User: The target is a LysR-family regulatory helix-turn-helix protein from Pseudomonadota.

Target sequence: MGLDDALIFTRVVEQHSFTSAAVTLGMQKSTVSRRIAQLEERLGVRLLNRTTRKLRLTEVGQAYYERCRQIM

Starting nanobody, numbered sequentially along the chain: EVQVVESGGGLVQPGGSLRLSCAASGFSSSLDILYMGWYRQAPGNQHERVAIITTGGVTGYPDSVKGRFTISRDNAKNTGYLQMNSLKSEDTAVYYCATVLISLSGSLKIYWGQGTQVTVSS

Computed backbone of the complex, before any changes:
């Protein structure tokens, strides 16, 4: 199986960086960013605030992260 | 199979109120609701999200409905509600409930109801 969106999202949140998460996952940064953006589009909501210099979780993003942590 | 069913739409005068319900069922105990959302579409317009509530009870609304619409959820019944107060003619639309389920592996799936018509007119 390929990498799950849950794993990708969790790594980005925990490392506070798309770049660091991409390195850890063995993926290109552009692929990490695209996978998260595609997830957000499918859900119709933002998970991360993309307009700030720091990564911040939205309300839904926090709920998703908390569930992903419980799974892992 | 997973079902999402809206109810509570109808015809109401400006200034009136309606309460919509969204019942989610038919999913195994290994799936859980991550969040519920309400969307609306008027003829000739794109979908607009009008309310969202997460499992933890955090809510969100766009400015167009803030202060007039309230989303709530009864976790025991897997049912969400949209209380719509001070309705205006521009609120006329088909209202859709979306329920997002999360699996034990963290996979997400969105399920939509059939839509319920809300008409605000004299």
């Amino acid at each position: 199986m390929g990498l799950d969106d849950a794993l990708i999202f969790t790594r980005v949140v925990e490392q506070h960086s798309f770049t660091s998460a991409a390195v850890t996952l063995g993926m290109q940064k552009s692929t990490v960013s695209r996978r998260i953006a595609q997830l957000e589009e499918r859900l119709g909501v933002r998970l991360l605030n993309r307009t700030t210099r720091k990564l911040r979780l939205t309300e839904v993003g926090q709920a998703y992260y908390e569930r992903c942590r419980q799974i892992m | 199979e997973v079902q999402v069913v809206e109810s509570g739409g109808g015809l109401v005068q400006p200034g009136g109120s309606l309460r919509l319900s969204c019942a989610a069922s038919g999913f195994s105990s290994s799936l859980d609701i991550l969040y519920m959302g309400w969307y609306r579409q008027a003829p000739g317009n794109q979908h607009e999200r009008v309310a969202i509530i997460t499992t933890g009870g955090v809510t969100g609304y766009p400015d167009s409905v803030k202060g007039r619409f309230t989303i709530s959820r009864d976790n025991a019944k897997n049912t969400g509600y949209l209380q719509m107060n001070s309705l205006k003619s521009e609120d006329t639309a088909v209202y859709y409930c979306a329920t997002v389920l999360i699996s034990l592996s963290g996979s997400l799936k969105i399920y939509w109801g059939q839509g319920t018509q809300v008409t605000v007119s004299s």

Model: All effects on binding are inferred from computed models of the complex, so neither structures nor outcomes are measured.

User: What does L34V+Y35G do in the nanobody's CDR1?

Model: Leu34 rests against target Ala63, Tyr64 and Arg67, while Tyr35 touches target Val45 and Val60 and hydrogen-bonds to the Leu43 backbone. Predicted affinity falls, so the starting design remains the reference. No reliable binding mode emerges, probably because the smaller residues bury less hydrophobic surface.

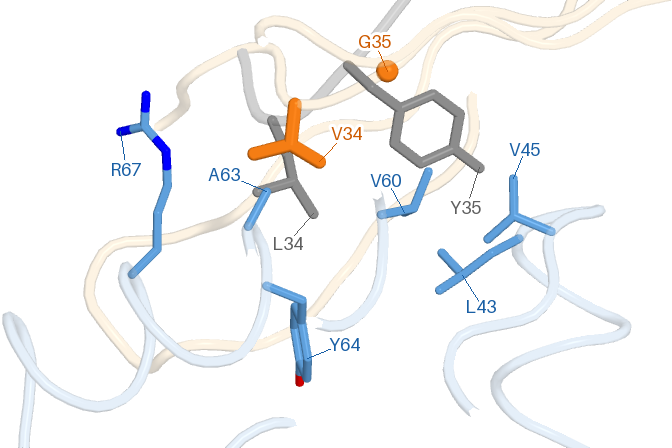
L34V+Y35G, with old side chains gray, new ones orange and target residues, including Val45, Val60 and Tyr64, blue. Throughout, dashed lines are the polar contacts of just the one model drawn; only those that persist from model to model count as bonds in the text.

User: What about D32S?

Model: Asp32 in CDR1 forms a salt bridge with target Arg67. The change is predicted to be neutral and is not kept. Serine hydrogen-bonds to the same arginine, which may compensate for the lost charge.

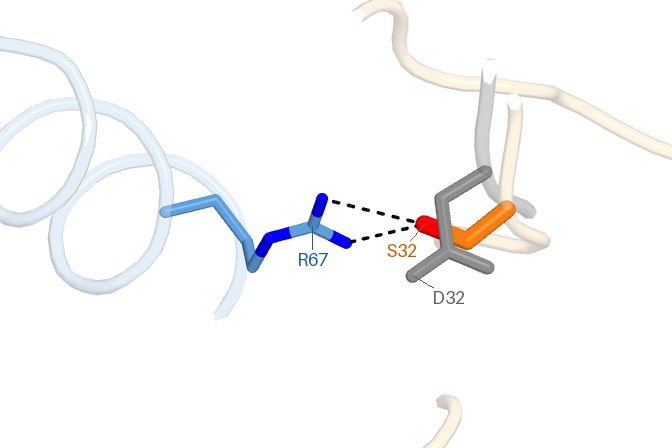
D32S beside target Arg67.

User: And V100A+G106S in CDR3?

Model: Val100 contacts target Leu43, and the Gly106 backbone hydrogen-bonds to target Tyr64. This mutant is predicted to destabilize the complex. Its placement is uncertain, so contacts cannot show which change is responsible.

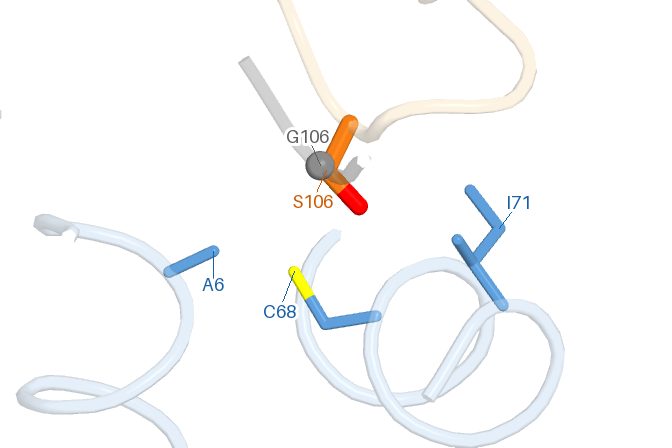
G106S with target Ala6, Cys68 and Ile71.

User: How does L34W+L104F fare?

Model: Leu34 lies against target Ala63, Tyr64 and Arg67, whereas Leu104 in CDR3 only grazes target Ile71. The pair is predicted to be deleterious. There is no dependable model of the interface, but tryptophan may be too bulky against that helix.

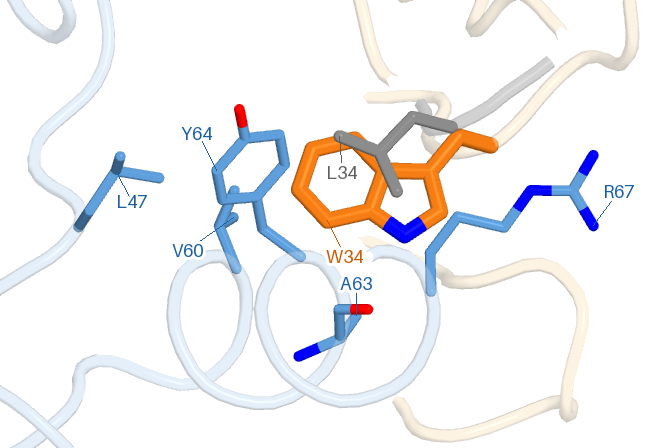
L34W near target Ala63, Tyr64 and Arg67.

User: What happens with L108W+I110W?

Model: In CDR3, Leu108 touches target Leu43 and Tyr64, and its backbone hydrogen-bonds to target Arg42. Ile110 brushes target Arg42 and Leu43. Predicted affinity falls, and the reference stands. The nanobody cannot be placed with confidence, perhaps because two indole rings crowd this helix end.

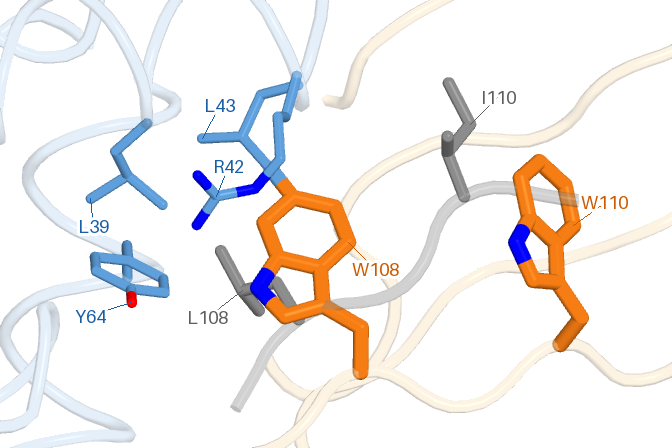
L108W+I110W with target Arg42, Leu43 and Tyr64.

User: What about V58Y in CDR2?

Model: Val58 sits against target Glu59. Predicted affinity is about level, so valine stays. Tyrosine touches the same glutamate, and binder Ile110 settles against target Arg42, apparently without net benefit.

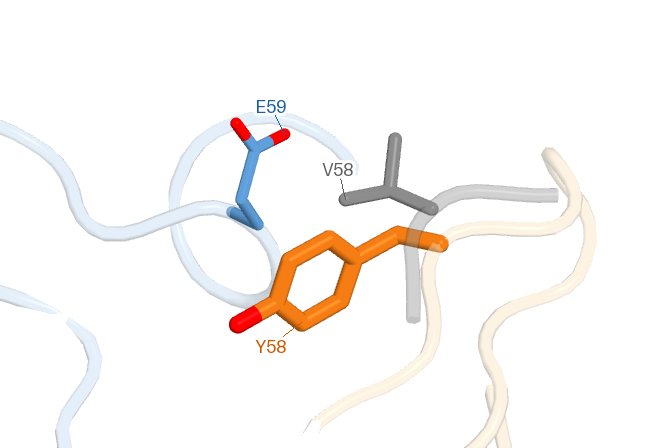
V58Y beside target Glu59.

User: And Y35F+S105G?

Model: Tyr35 hydrogen-bonds to the target's Leu43 backbone and covers its Val45 and Val60. Ser105 in CDR3 skims target Asp4, Ala6 and Ile71. The mutant is predicted to be neutral and is set aside. Phe35 loses the bond but touches all three hydrophobic residues, and Gly105 makes only marginal contact. Binder Tyr39 now bonds to the target's Leu43 backbone and binder Arg49 meets target Val45, possibly offsetting the loss.

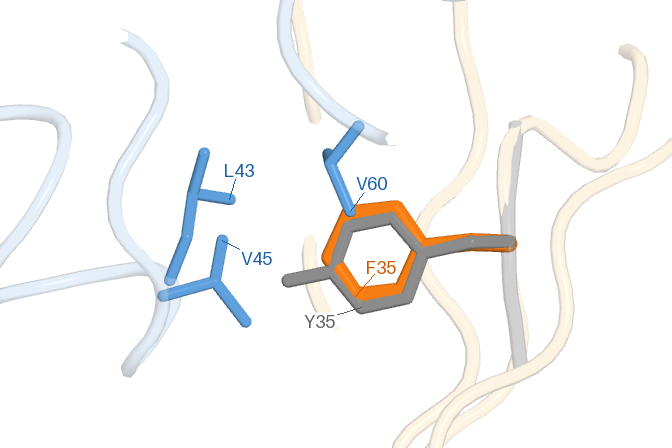
Y35F with target Leu43, Val45 and Val60.

User: What does T55D do?

Model: Thr55 in CDR2 has no consistent contact with the target. Predicted affinity rises, and this mutant becomes the reference. Asp55 forms a salt bridge with target Arg67, which likely explains the gain, since an arginine can engage more than one carboxylate.

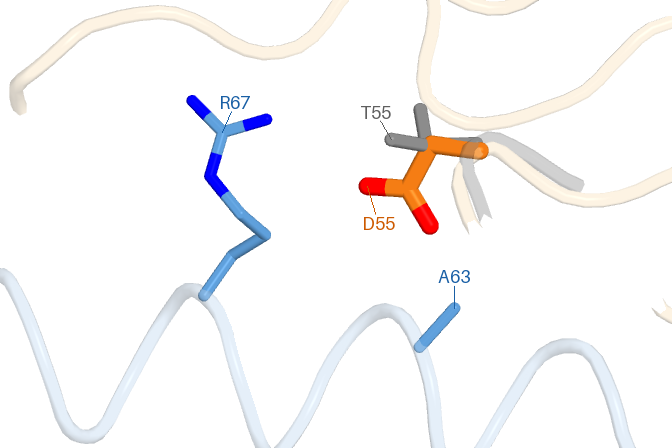
T55D with target Ala63 and Arg67.

User: What about Y35F alone, on this reference?

Model: Tyr35 still bonds to the target's Leu43 backbone and touches its Val45 and Val60. The change is predicted to stabilize the complex and is carried forward. Phe35 keeps both valine contacts, suggesting that the ring matters and the hydroxyl does not repay its burial. The earlier neutral mutant also carried S105G and lacked Asp55, and either could account for the difference.

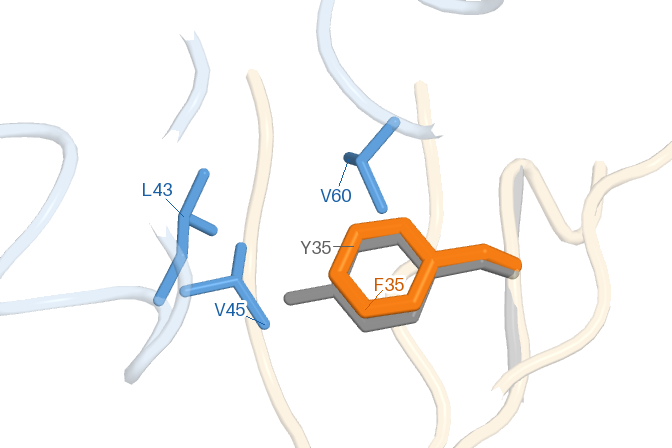
Y35F beside target Leu43, Val45 and Val60.

User: And G106S alone?

Model: Gly106 hydrogen-bonds through its backbone to target Tyr64. Predicted affinity falls sharply. No trustworthy arrangement is found, though a polar hydroxyl may be poorly suited to the largely hydrophobic surface nearby.

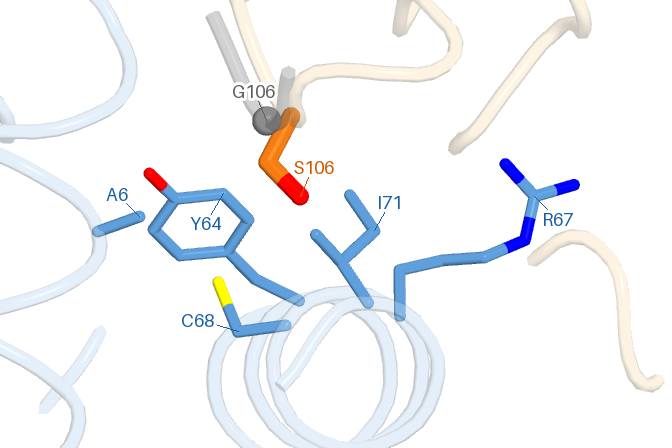
G106S among target Ala6, Tyr64, Cys68 and Ile71.

User: How does I102T+L104F compare?

Model: Ile102 in CDR3 leans on target Tyr64 and Arg67, and Leu104 scarcely reaches target Ile71. The pair is predicted to be strongly deleterious, leaving the binding mode unresolved. Threonine may weaken a hydrophobic contact, but L104F appears in both this and an earlier unfavorable mutant and could also contribute.

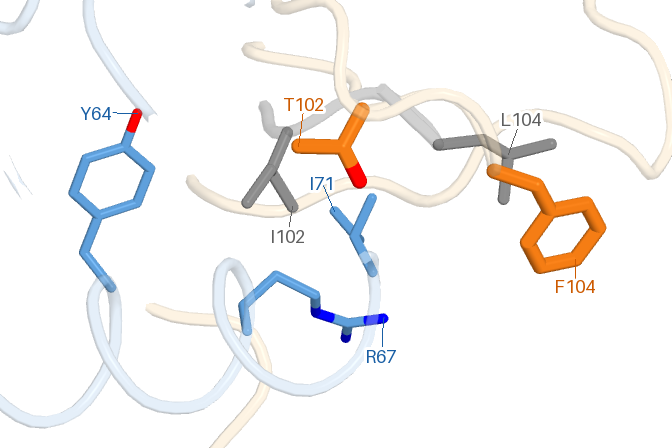
I102T+L104F with target Tyr64, Arg67 and Ile71.

User: What about G60N+I110R?

Model: Gly60 in CDR2 has no lasting target contact, and Ile110 touches target Leu43. Together the changes are predicted to be beneficial, and both enter the reference. Asn60 lies against target Glu59 and hydrogen-bonds to it. Arg110 retains the Leu43 contact and bonds to the backbone of target Arg42 and Leu43, while binder Thr54 gains contact with target Val60. Free carbonyls at a helix end plausibly suit arginine, although neither change can be credited alone.

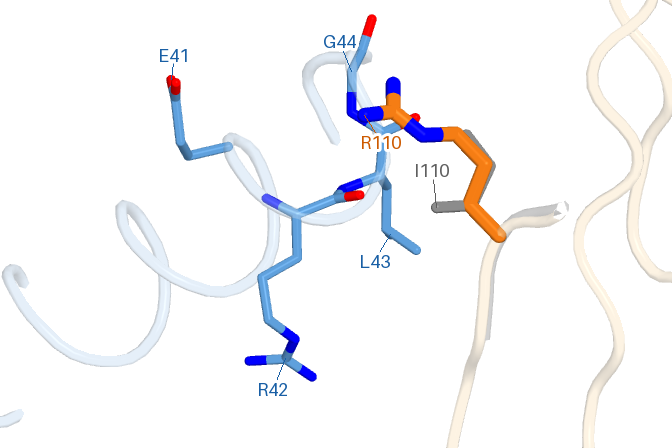
I110R with target Glu41, Arg42, Leu43 and Gly44.

User: And D32Q+T54Y?

Model: Asp32 rests on target Arg67 and forms a salt bridge with it, while Thr54 in CDR2 fits against target Glu59, Val60 and Ala63. This mutant is predicted to destabilize the complex greatly. Its contacts cannot be assigned reliably. Since serine was tolerated at position 32, crowding by Tyr54 seems the likelier cause.

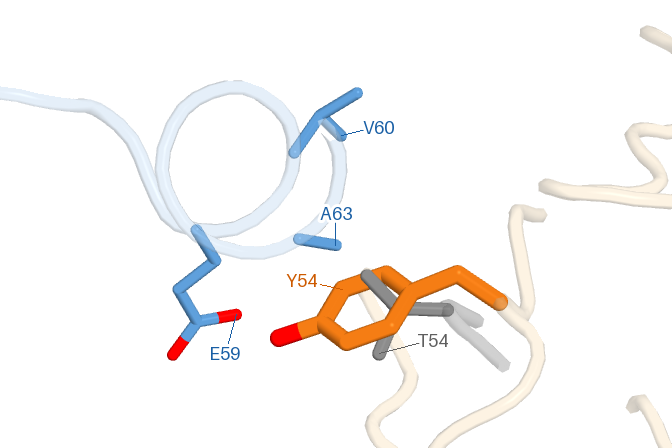
T54Y with target Glu59, Val60 and Ala63.

User: What happens with V58S+G106L?

Model: Val58 touches target Glu59, and Gly106 offers only its backbone bond to target Tyr64. Predicted affinity rises, making this the reference. Ser58 still touches the glutamate. Leu106 keeps the backbone bond and reaches target Ala6, Arg67, Cys68, Ile71 and Met72. Filling this mostly hydrophobic patch could explain why leucine fares differently from serine here, though its effect is not separated from V58S.

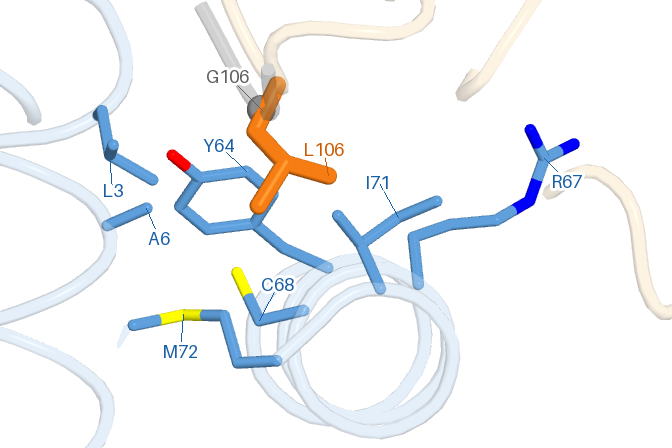
G106L among target Ala6, Arg67, Cys68, Ile71 and Met72.

User: How about S58Y+V100L?

Model: Ser58 contacts target Glu59, and Val100 contacts target Leu43. Predicted affinity falls steeply, and the models offer no convincing placement. Tyrosine at 58 was neutral in an earlier background, so the suspicion is that leucine is too large at 100.

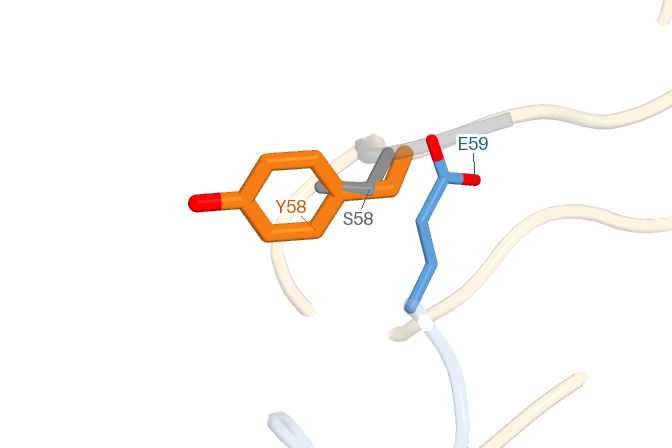
S58Y beside target Glu59.

User: And F35L+S105Y?

Model: Phe35 covers target Val45 and Val60, while Ser105 lightly touches target Gly2 and Leu3. The mutant is predicted to be highly deleterious. Both new residues keep those partners, but binder Tyr39 loses its bond to the target's Gly44 backbone, and binder Asn60 no longer lies against target Glu59. Losing the ring at 35, or adding one at 105, may shift the wider interface.

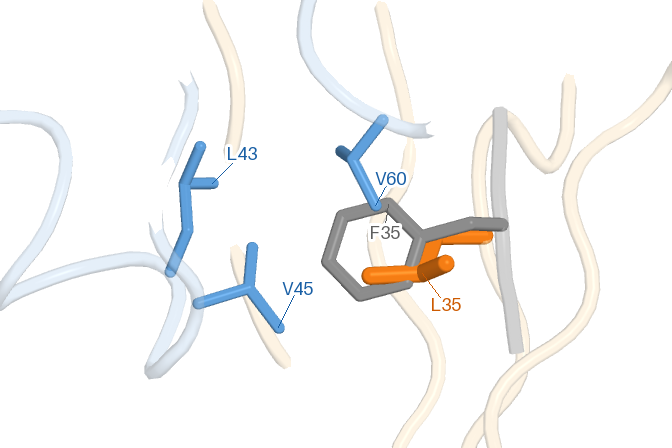
F35L with target Leu43, Val45 and Val60.

User: What does L34V+L106I do?

Model: Leu34 contacts target Ala63 and Tyr64, and Leu106 occupies the hydrophobic patch while bonding to target Tyr64. The changes are predicted to destabilize the complex severely, so the reference holds. Val34 hardly reaches its partners. Ile106 stays on the patch but loses the backbone bond and its contact with target Arg67, and binder Asn60 loses its close fit with target Glu59. Side chains that branch next to the backbone may fit poorly at either position.

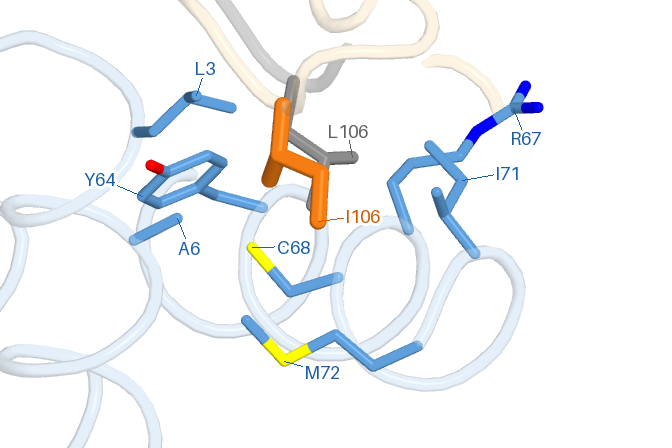
L106I among target Ala6, Tyr64, Arg67, Cys68 and Ile71.

User: Which design is best overall?

Model: It carries Y35F+T55D+V58S+G60N+G106L+I110R. Its predicted affinity is far above that of the start, and its interface is modelled with confidence.

Final sequence: EVQVVESGGGLVQPGGSLRLSCAASGFSSSLDILFMGWYRQAPGNQHERVAIITDGGSTNYPDSVKGRFTISRDNAKNTGYLQMNSLKSEDTAVYYCATVLISLSLSLKRYWGQGTQVTVSS

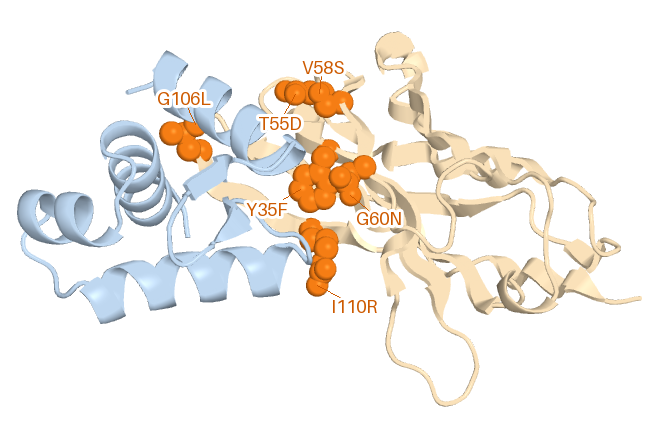
The whole final complex, with the target pale blue, the nanobody pale orange and side chains that differ from the start as orange spheres.

User: What does this target want from a binder?

Model: The predictions favor a hydrophobic center with polar partners around it. In the center, binder Phe35 covers target Val45 and Val60, and binder Leu34, Val100, Ile102 and Leu108 cover the surface around target Leu43 and Tyr64. Binder Leu106 fills the patch at target Ala6, Cys68, Ile71 and Met72. At the edges, they favor binder Asp55 alongside Asp32 at target Arg67, Asn60 at target Glu59, and Arg110 at the backbone of target Arg42 and Leu43. Binder positions 32 and 58 appear more tolerant.

The predictions argue most directly against serine at binder position 106. With less certainty, because these changes come in pairs, they also disfavor losing the ring at 35, resizing 34 or 100, threonine at 102, isoleucine at 106, and bulky aromatics at 54, 104, 105, 108 or 110.